The target is a DUF192 domain-containing protein from Flavobacteriaceae.

Target sequence: MIRKCIILSAILTISFLSSCKDDETEAPIETEEITFTKEGEATLLKPNGDTIQQIDIEIADNSYERQTGLMYRESMEDNRGMLFIYDNEAPRAFYMKNTYIPLDIIYFAADSTAVSFQKNAQPQDETSLPSGEPAQFVLELNAGLADDWNIEVGDKIDFERVD

Starting nanobody, numbered sequentially along the chain: DVQLQESGGGSVQAGGSLTLSCTASGLIFSMAPMGWYRQAPGKERELIATITSDGRPFYKDSVQGRFIITRDNTGDNTKSTVTLQMNRLKPEDTAVYYCNTFVSRGIPETWGQGTRVTVSS

All structures and binding effects described here were computed, not measured.

The first mutant was F102M, in CDR3. The binder's Phe102 rested against the target's Ala90 and formed a backbone hydrogen bond with Ala93. Set against the starting design, the variant was predicted to bind about equally well. Methionine only grazed target residues Ala90 to Ala93, but new contacts from binder Ile28 to Ser128 and Val103 to Ala93 may have compensated. The starting design remained the current lead.

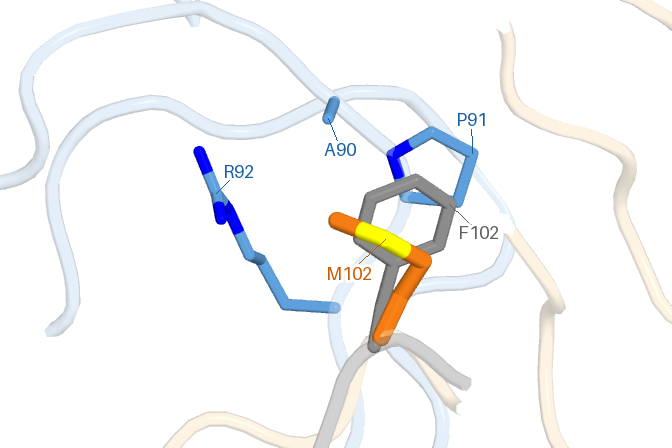
F102M beside target Ala90, Pro91 and Arg92, with the old side chain gray, the new one orange and target residues blue. Dashes in these pictures mark polar contacts in a single prediction; the text counts only contacts that most of the models share.

Next came P33F+R105T+G106R. Pro33, in CDR1, lay against the target's Pro91, Arg92 and Ala93. In CDR3, Gly106 brushed target Gln67, while Arg105 touched Gln67, Phe84 and Phe94, hydrogen-bonded to Tyr95 and Thr99, and formed a salt bridge with Glu140. Swapped into the current lead, these replacements severely impaired predicted binding. No reliable complex emerged, and the damage could not be assigned to any one of them.

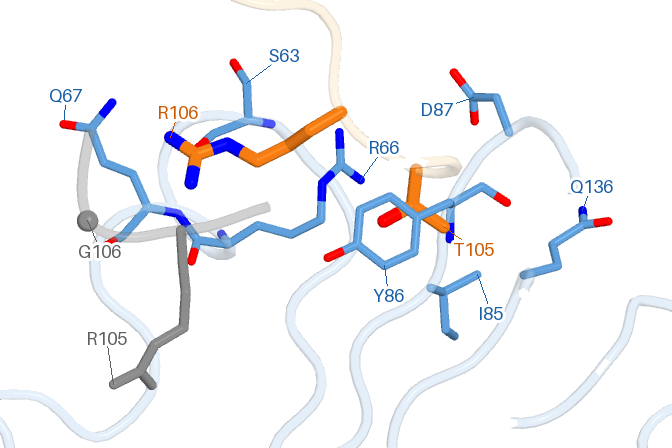
R105T and G106R laid onto the earlier pose, near target Ser63, Arg66, Gln67 and Tyr86.

P33I changed only the proline that met target residues Pro91 to Ala93. The calculation suggested much poorer binding, with no dependable pose. Isoleucine is also hydrophobic, so proline's compact shape or its restraint on the backbone probably mattered more than hydrophobicity.

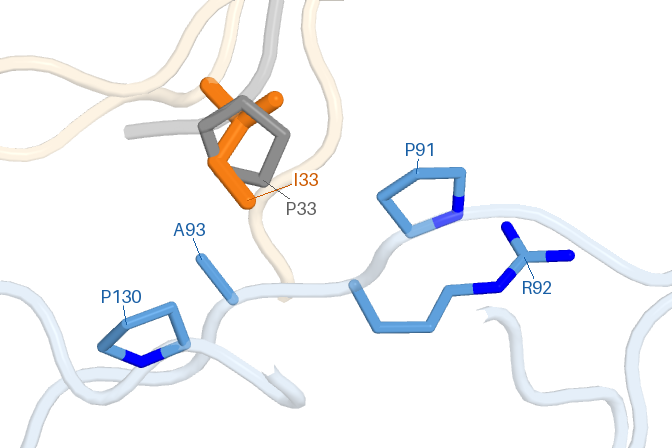
P33I beside target Pro91, Arg92, Ala93 and Pro130.

F102Y+P108H replaced the CDR3 phenylalanine on target Ala90 and a proline that lightly touched Gln67. Given this pair, the binder was expected to bind far worse, and its placement became uncertain. The added hydroxyl may have fitted badly, or the loop may have needed proline's stiffness.

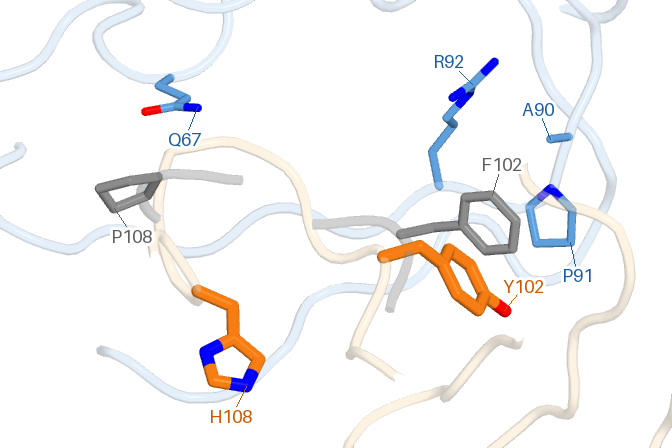
F102Y and P108H with target Gln67, Ala90, Pro91 and Arg92.

R56Y+F102W altered that phenylalanine again, along with CDR2's Arg56, which hydrogen-bonded to the target's Gly132 backbone and paired with Glu133. In this mutant, the modelled association was much weaker than in the current lead, and no convincing pose was found. Tyrosine could not reproduce the salt bridge and tryptophan needed more room, so either may have been responsible.

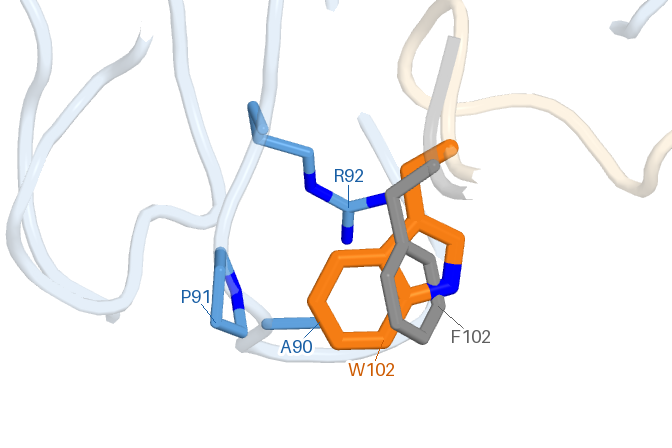
F102W laid onto the earlier pose, beside target Ala90, Pro91 and Arg92.

P33Q returned to the proline facing target Pro91, Arg92 and Ala93. With glutamine swapped in, the nanobody ended up a far weaker predicted binder, without a trustworthy pose. Aromatic, branched and polar replacements had now all appeared in poor mutants, suggesting a site fitted closely to proline.

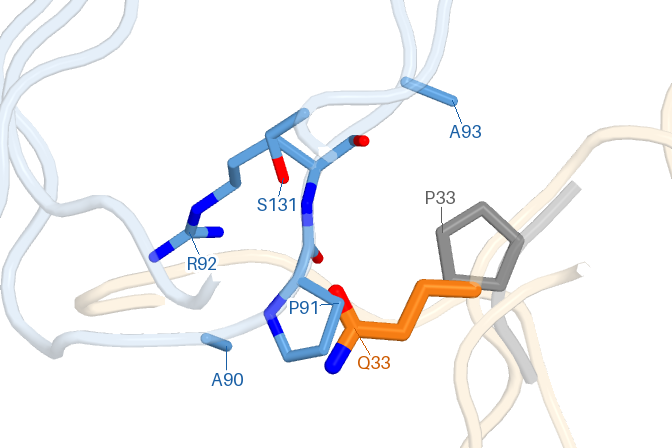
P33Q laid onto the earlier pose, near target Ala90 to Ala93 and Ser131.

G106Y+I107G changed neighboring CDR3 residues that each just reached the target's Gln67. Set against the current lead, this variant was a much stronger binder in the prediction. Tyr106 only skimmed Gln67 and Tyr95, and Gly107 only Gln67. Elsewhere, binder Ile28 and Val103 gained contact with target Tyr95, and Phe29 with Ala93, while Arg105 left Phe94. Moving the flexible glycine along the loop may have let the binder settle better, though neither replacement was tested alone. This mutant became the current lead.

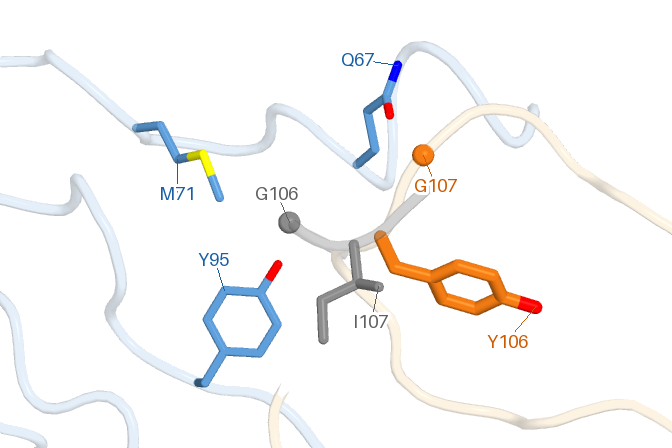
G106Y and I107G with target Gln67, Met71 and Tyr95.

T52F replaced a CDR2 threonine that sat against the target's Pro91. The change sharply impaired computed binding and left no credible pose. A phenyl ring was probably too large for the space beside that proline.

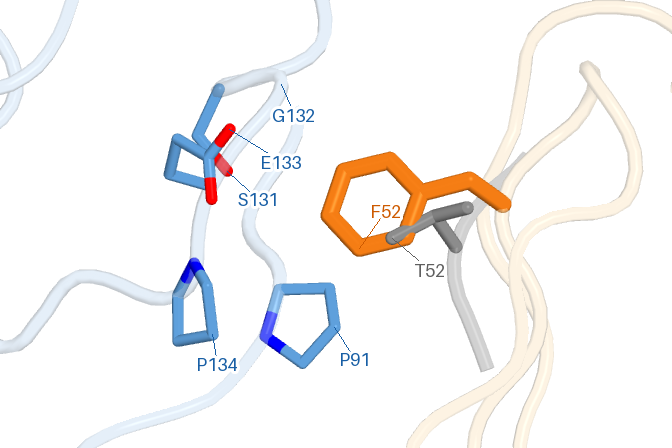
T52F near target Pro91 and Ser131 to Pro134.

T50I+E109L replaced another CDR2 threonine on target Pro91 and a CDR3 glutamate in faint contact with Ser63. Modelling suggested far poorer binding, with no settled placement. Both replacements traded polar groups for hydrocarbon, so lost hydrogen bonding or crowding at Pro91 could have contributed.

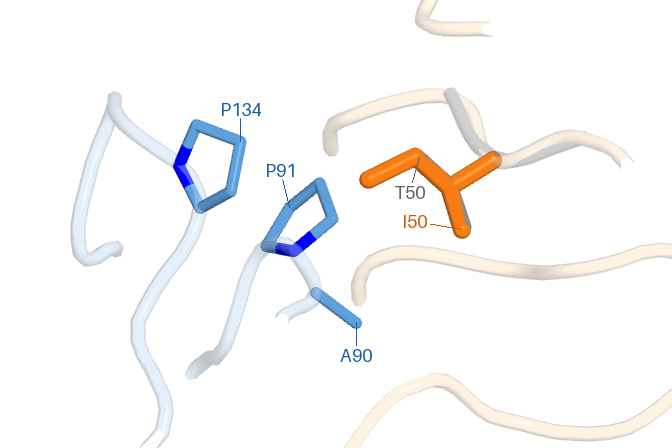
T50I laid onto the earlier pose, beside target Ala90, Pro91 and Pro134.

F58N+S104G involved CDR2's Phe58, which covered the target's Pro91 and Pro134, and CDR3's Ser104, which touched Phe94 and hydrogen-bonded to Tyr86 and the Ala93 backbone. With both replacements, the binder was predicted to bind much worse, and it could not be positioned reliably. Aromatic rings stack well on proline, so losing the ring was a plausible cost, as was losing serine's hydroxyl.

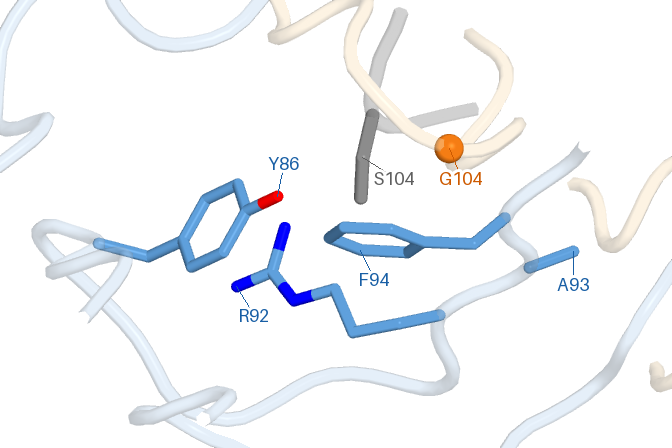
S104G with target Tyr86, Arg92, Ala93 and Phe94.

V103F+S104N+R105Y rewrote the middle of CDR3. Val103 touched the target's Tyr95, and Ser104 engaged Tyr86, Ala93 and Phe94. Arg105 lay along Gln67, Met71 and Tyr95, with hydrogen bonds to Tyr95 and Thr99 and the salt bridge to Glu140. In this mutant, predicted binding was stronger than in the current lead. Phe103 spread across target Ala93, Phe94, Tyr95 and Ser128, and Asn104 kept serine's partners while adding a hydrogen bond to the Arg66 backbone. Tyr105 retained only contact with Tyr95, and binder Ile28 and Phe29 lost contacts. Broader aromatic coverage and the added bond apparently outweighed these losses, and all three replacements were carried forward.

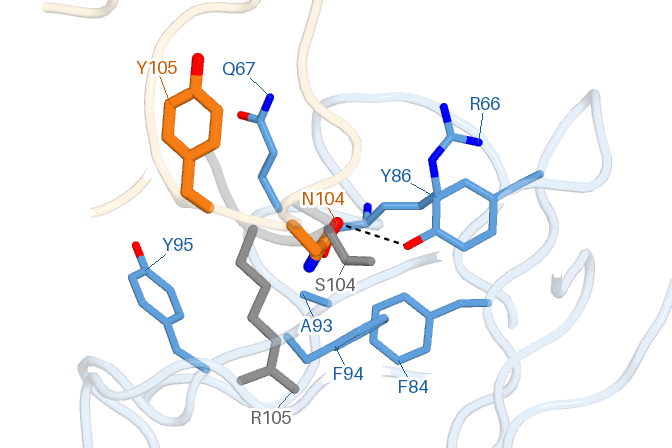
R105Y and S104N among target Arg66, Gln67, Tyr86, Phe94 and Tyr95.

N104S+Y105H+Y106V followed. Asn104 bonded to target Arg66, Tyr86 and Ala93, Tyr105 leaned on Tyr95, and Tyr106 now touched Met71 and bonded through its backbone to Tyr95. With these swapped in, the nanobody was expected to bind much like the current lead. The pose shifted: Ser104 lacked the Arg66 bond, Val106 only brushed Gln67, and binder Phe103 left Ser128. His105 may have made up the difference by touching target Met71, Phe94 and Tyr95 and bonding to the Gln67 and Tyr95 backbones. The current lead was kept.

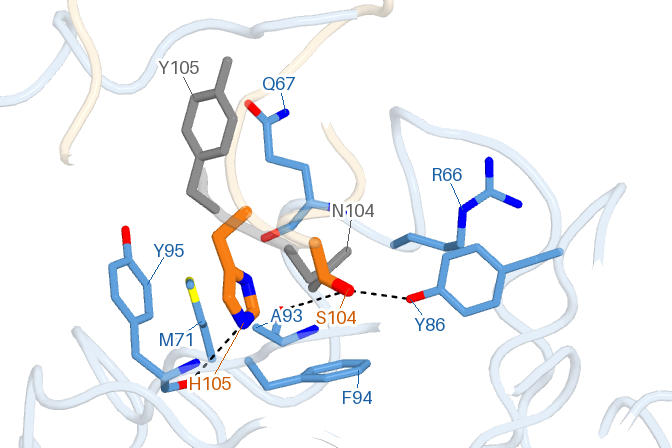
N104S and Y105H near target Arg66, Gln67, Met71, Tyr86 and Tyr95.

N104Y+Y105W enlarged the asparagine bonded to target Arg66, Tyr86 and Ala93, and the tyrosine resting on Tyr95. Against the current lead, the variant was a far weaker computed binder. Tyr104 touched target Arg66, Phe94 and Tyr95 and kept the Ala93 bond, but lost those to Arg66 and Tyr86. Trp105 met Gln67 and Tyr95. Binder Phe102 lost Arg92, and Phe103 lost Phe94 and Ser128, suggesting that the extra bulk displaced the loop.

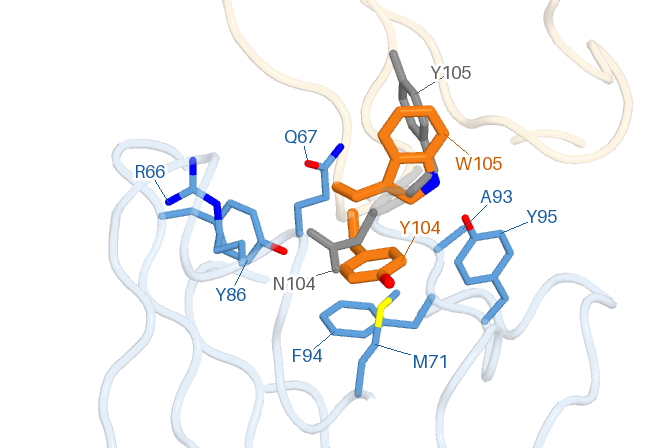
N104Y and Y105W among target Arg66, Gln67, Tyr86, Phe94 and Tyr95.

M31I+F102G+N104S spanned CDR1 and CDR3. Met31 touched the target's Ser128 and bonded to it through the backbone, Phe102 met Ala90, Arg92 and Ala93, and Asn104 reached Arg66, Tyr86, Ala93 and Phe94. Together, the replacements greatly impaired predicted binding, leaving no reliable pose. Serine had already worked at 104, so suspicion fell on the missing side chain at 102 or the branching at 31.

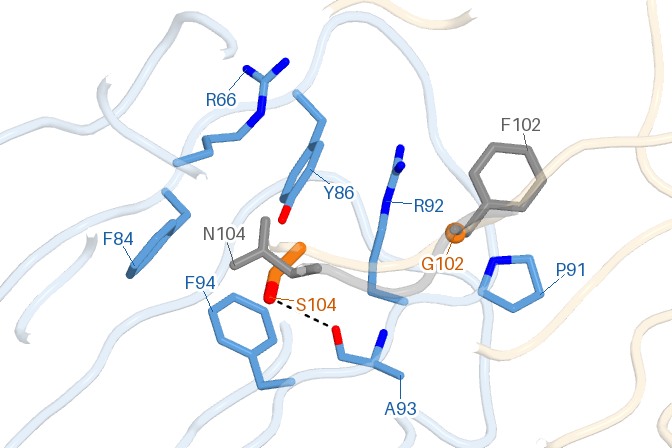
N104S and F102G near target Arg66, Tyr86 and Pro91 to Phe94.

M31S changed only the methionine lying against and bonded to target Ser128. The calculation suggested better binding. Ser31 kept the backbone hydrogen bond but gave up the close packing. The contacts did not explain the gain, although a small polar side chain may have been easier to accommodate. This mutant became the current lead.

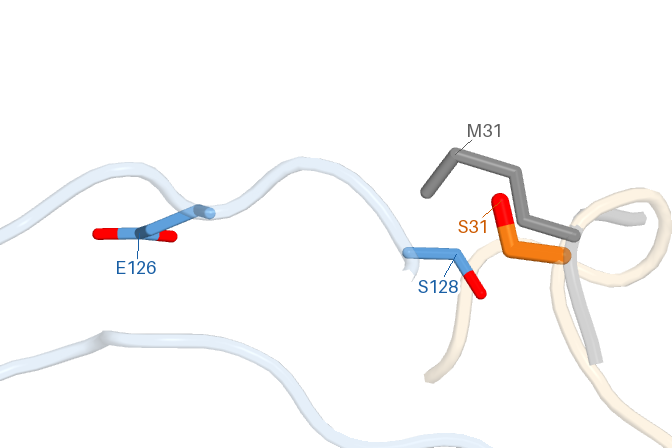
M31S beside target Glu126 and Ser128.

G107P replaced the CDR3 glycine whose backbone by now hydrogen-bonded to the target's Gln67. Given proline, the binder was expected to bind worse. Pro107 only grazed Ser63 and Gln67. Binder Phe102 lost its Arg92 contact and Ala93 bond, and Phe103 lost Ser128, although Tyr37 gained a bond to Asn88 and Asn104 gained interactions with Arg66 and Tyr86. Proline is rigid and lacks a backbone NH, which probably broke the Gln67 bond and disturbed the loop. The replacement was dropped.

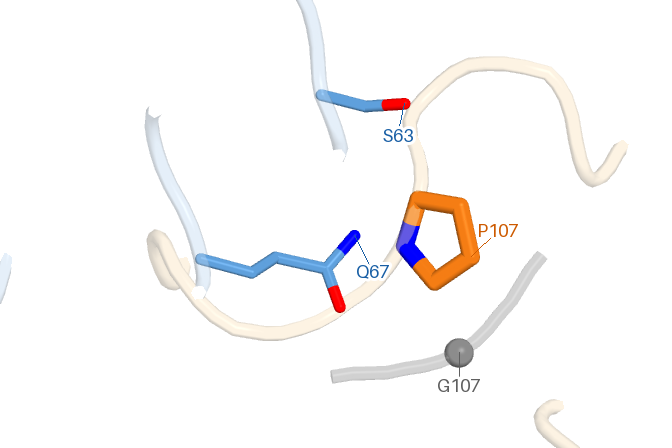
G107P near target Ser63 and Gln67, with the old binder laid onto the new pose.

The best design carried M31S+V103F+S104N+R105Y+G106Y+I107G. It had a confidently modelled interface and was predicted to bind far better than the start.

Final sequence: DVQLQESGGGSVQAGGSLTLSCTASGLIFSSAPMGWYRQAPGKERELIATITSDGRPFYKDSVQGRFIITRDNTGDNTKSTVTLQMNRLKPEDTAVYYCNTFFNYYGPETWGQGTRVTVSS

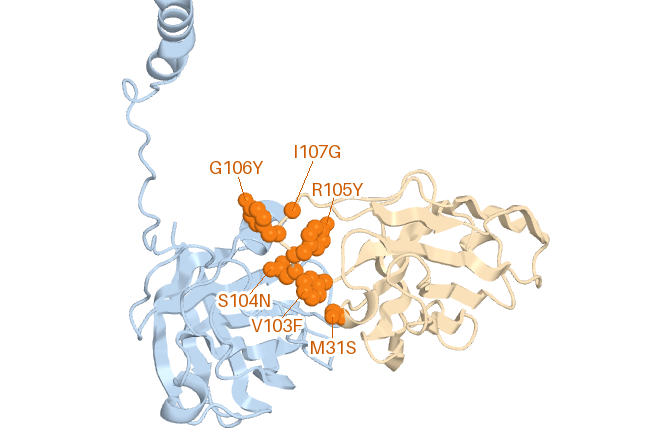
The final complex, with the target pale blue, the binder pale orange and side chains that differ from the start as orange spheres.

The predictions favored a close fit around the target's Ala90 to Tyr95 loop. Target Pro91 was enclosed by binder Pro33, Thr50, Thr52 and Phe58, with Arg56 pairing with Glu133 nearby. Enlarging position 33 or 52 was costly on its own, while the evidence for keeping 50, 56 and 58 came only from combined replacements.

In CDR3, the models favored phenylalanine or methionine at 102, an aromatic at 103 over target Ala93 and Tyr95, and a small polar residue at 104, with backbone bonds to Ala93 from 102 and 104. Position 105 accepted arginine, tyrosine or histidine in different settings, and its salt bridge appeared dispensable. Tyr106 against target Met71, flexible Gly107 at Gln67 and small Ser31 at Ser128 completed the preferred set. The predictions argued against crowding target Pro91, enlarging binder positions 104 and 105 together, or placing proline at 107.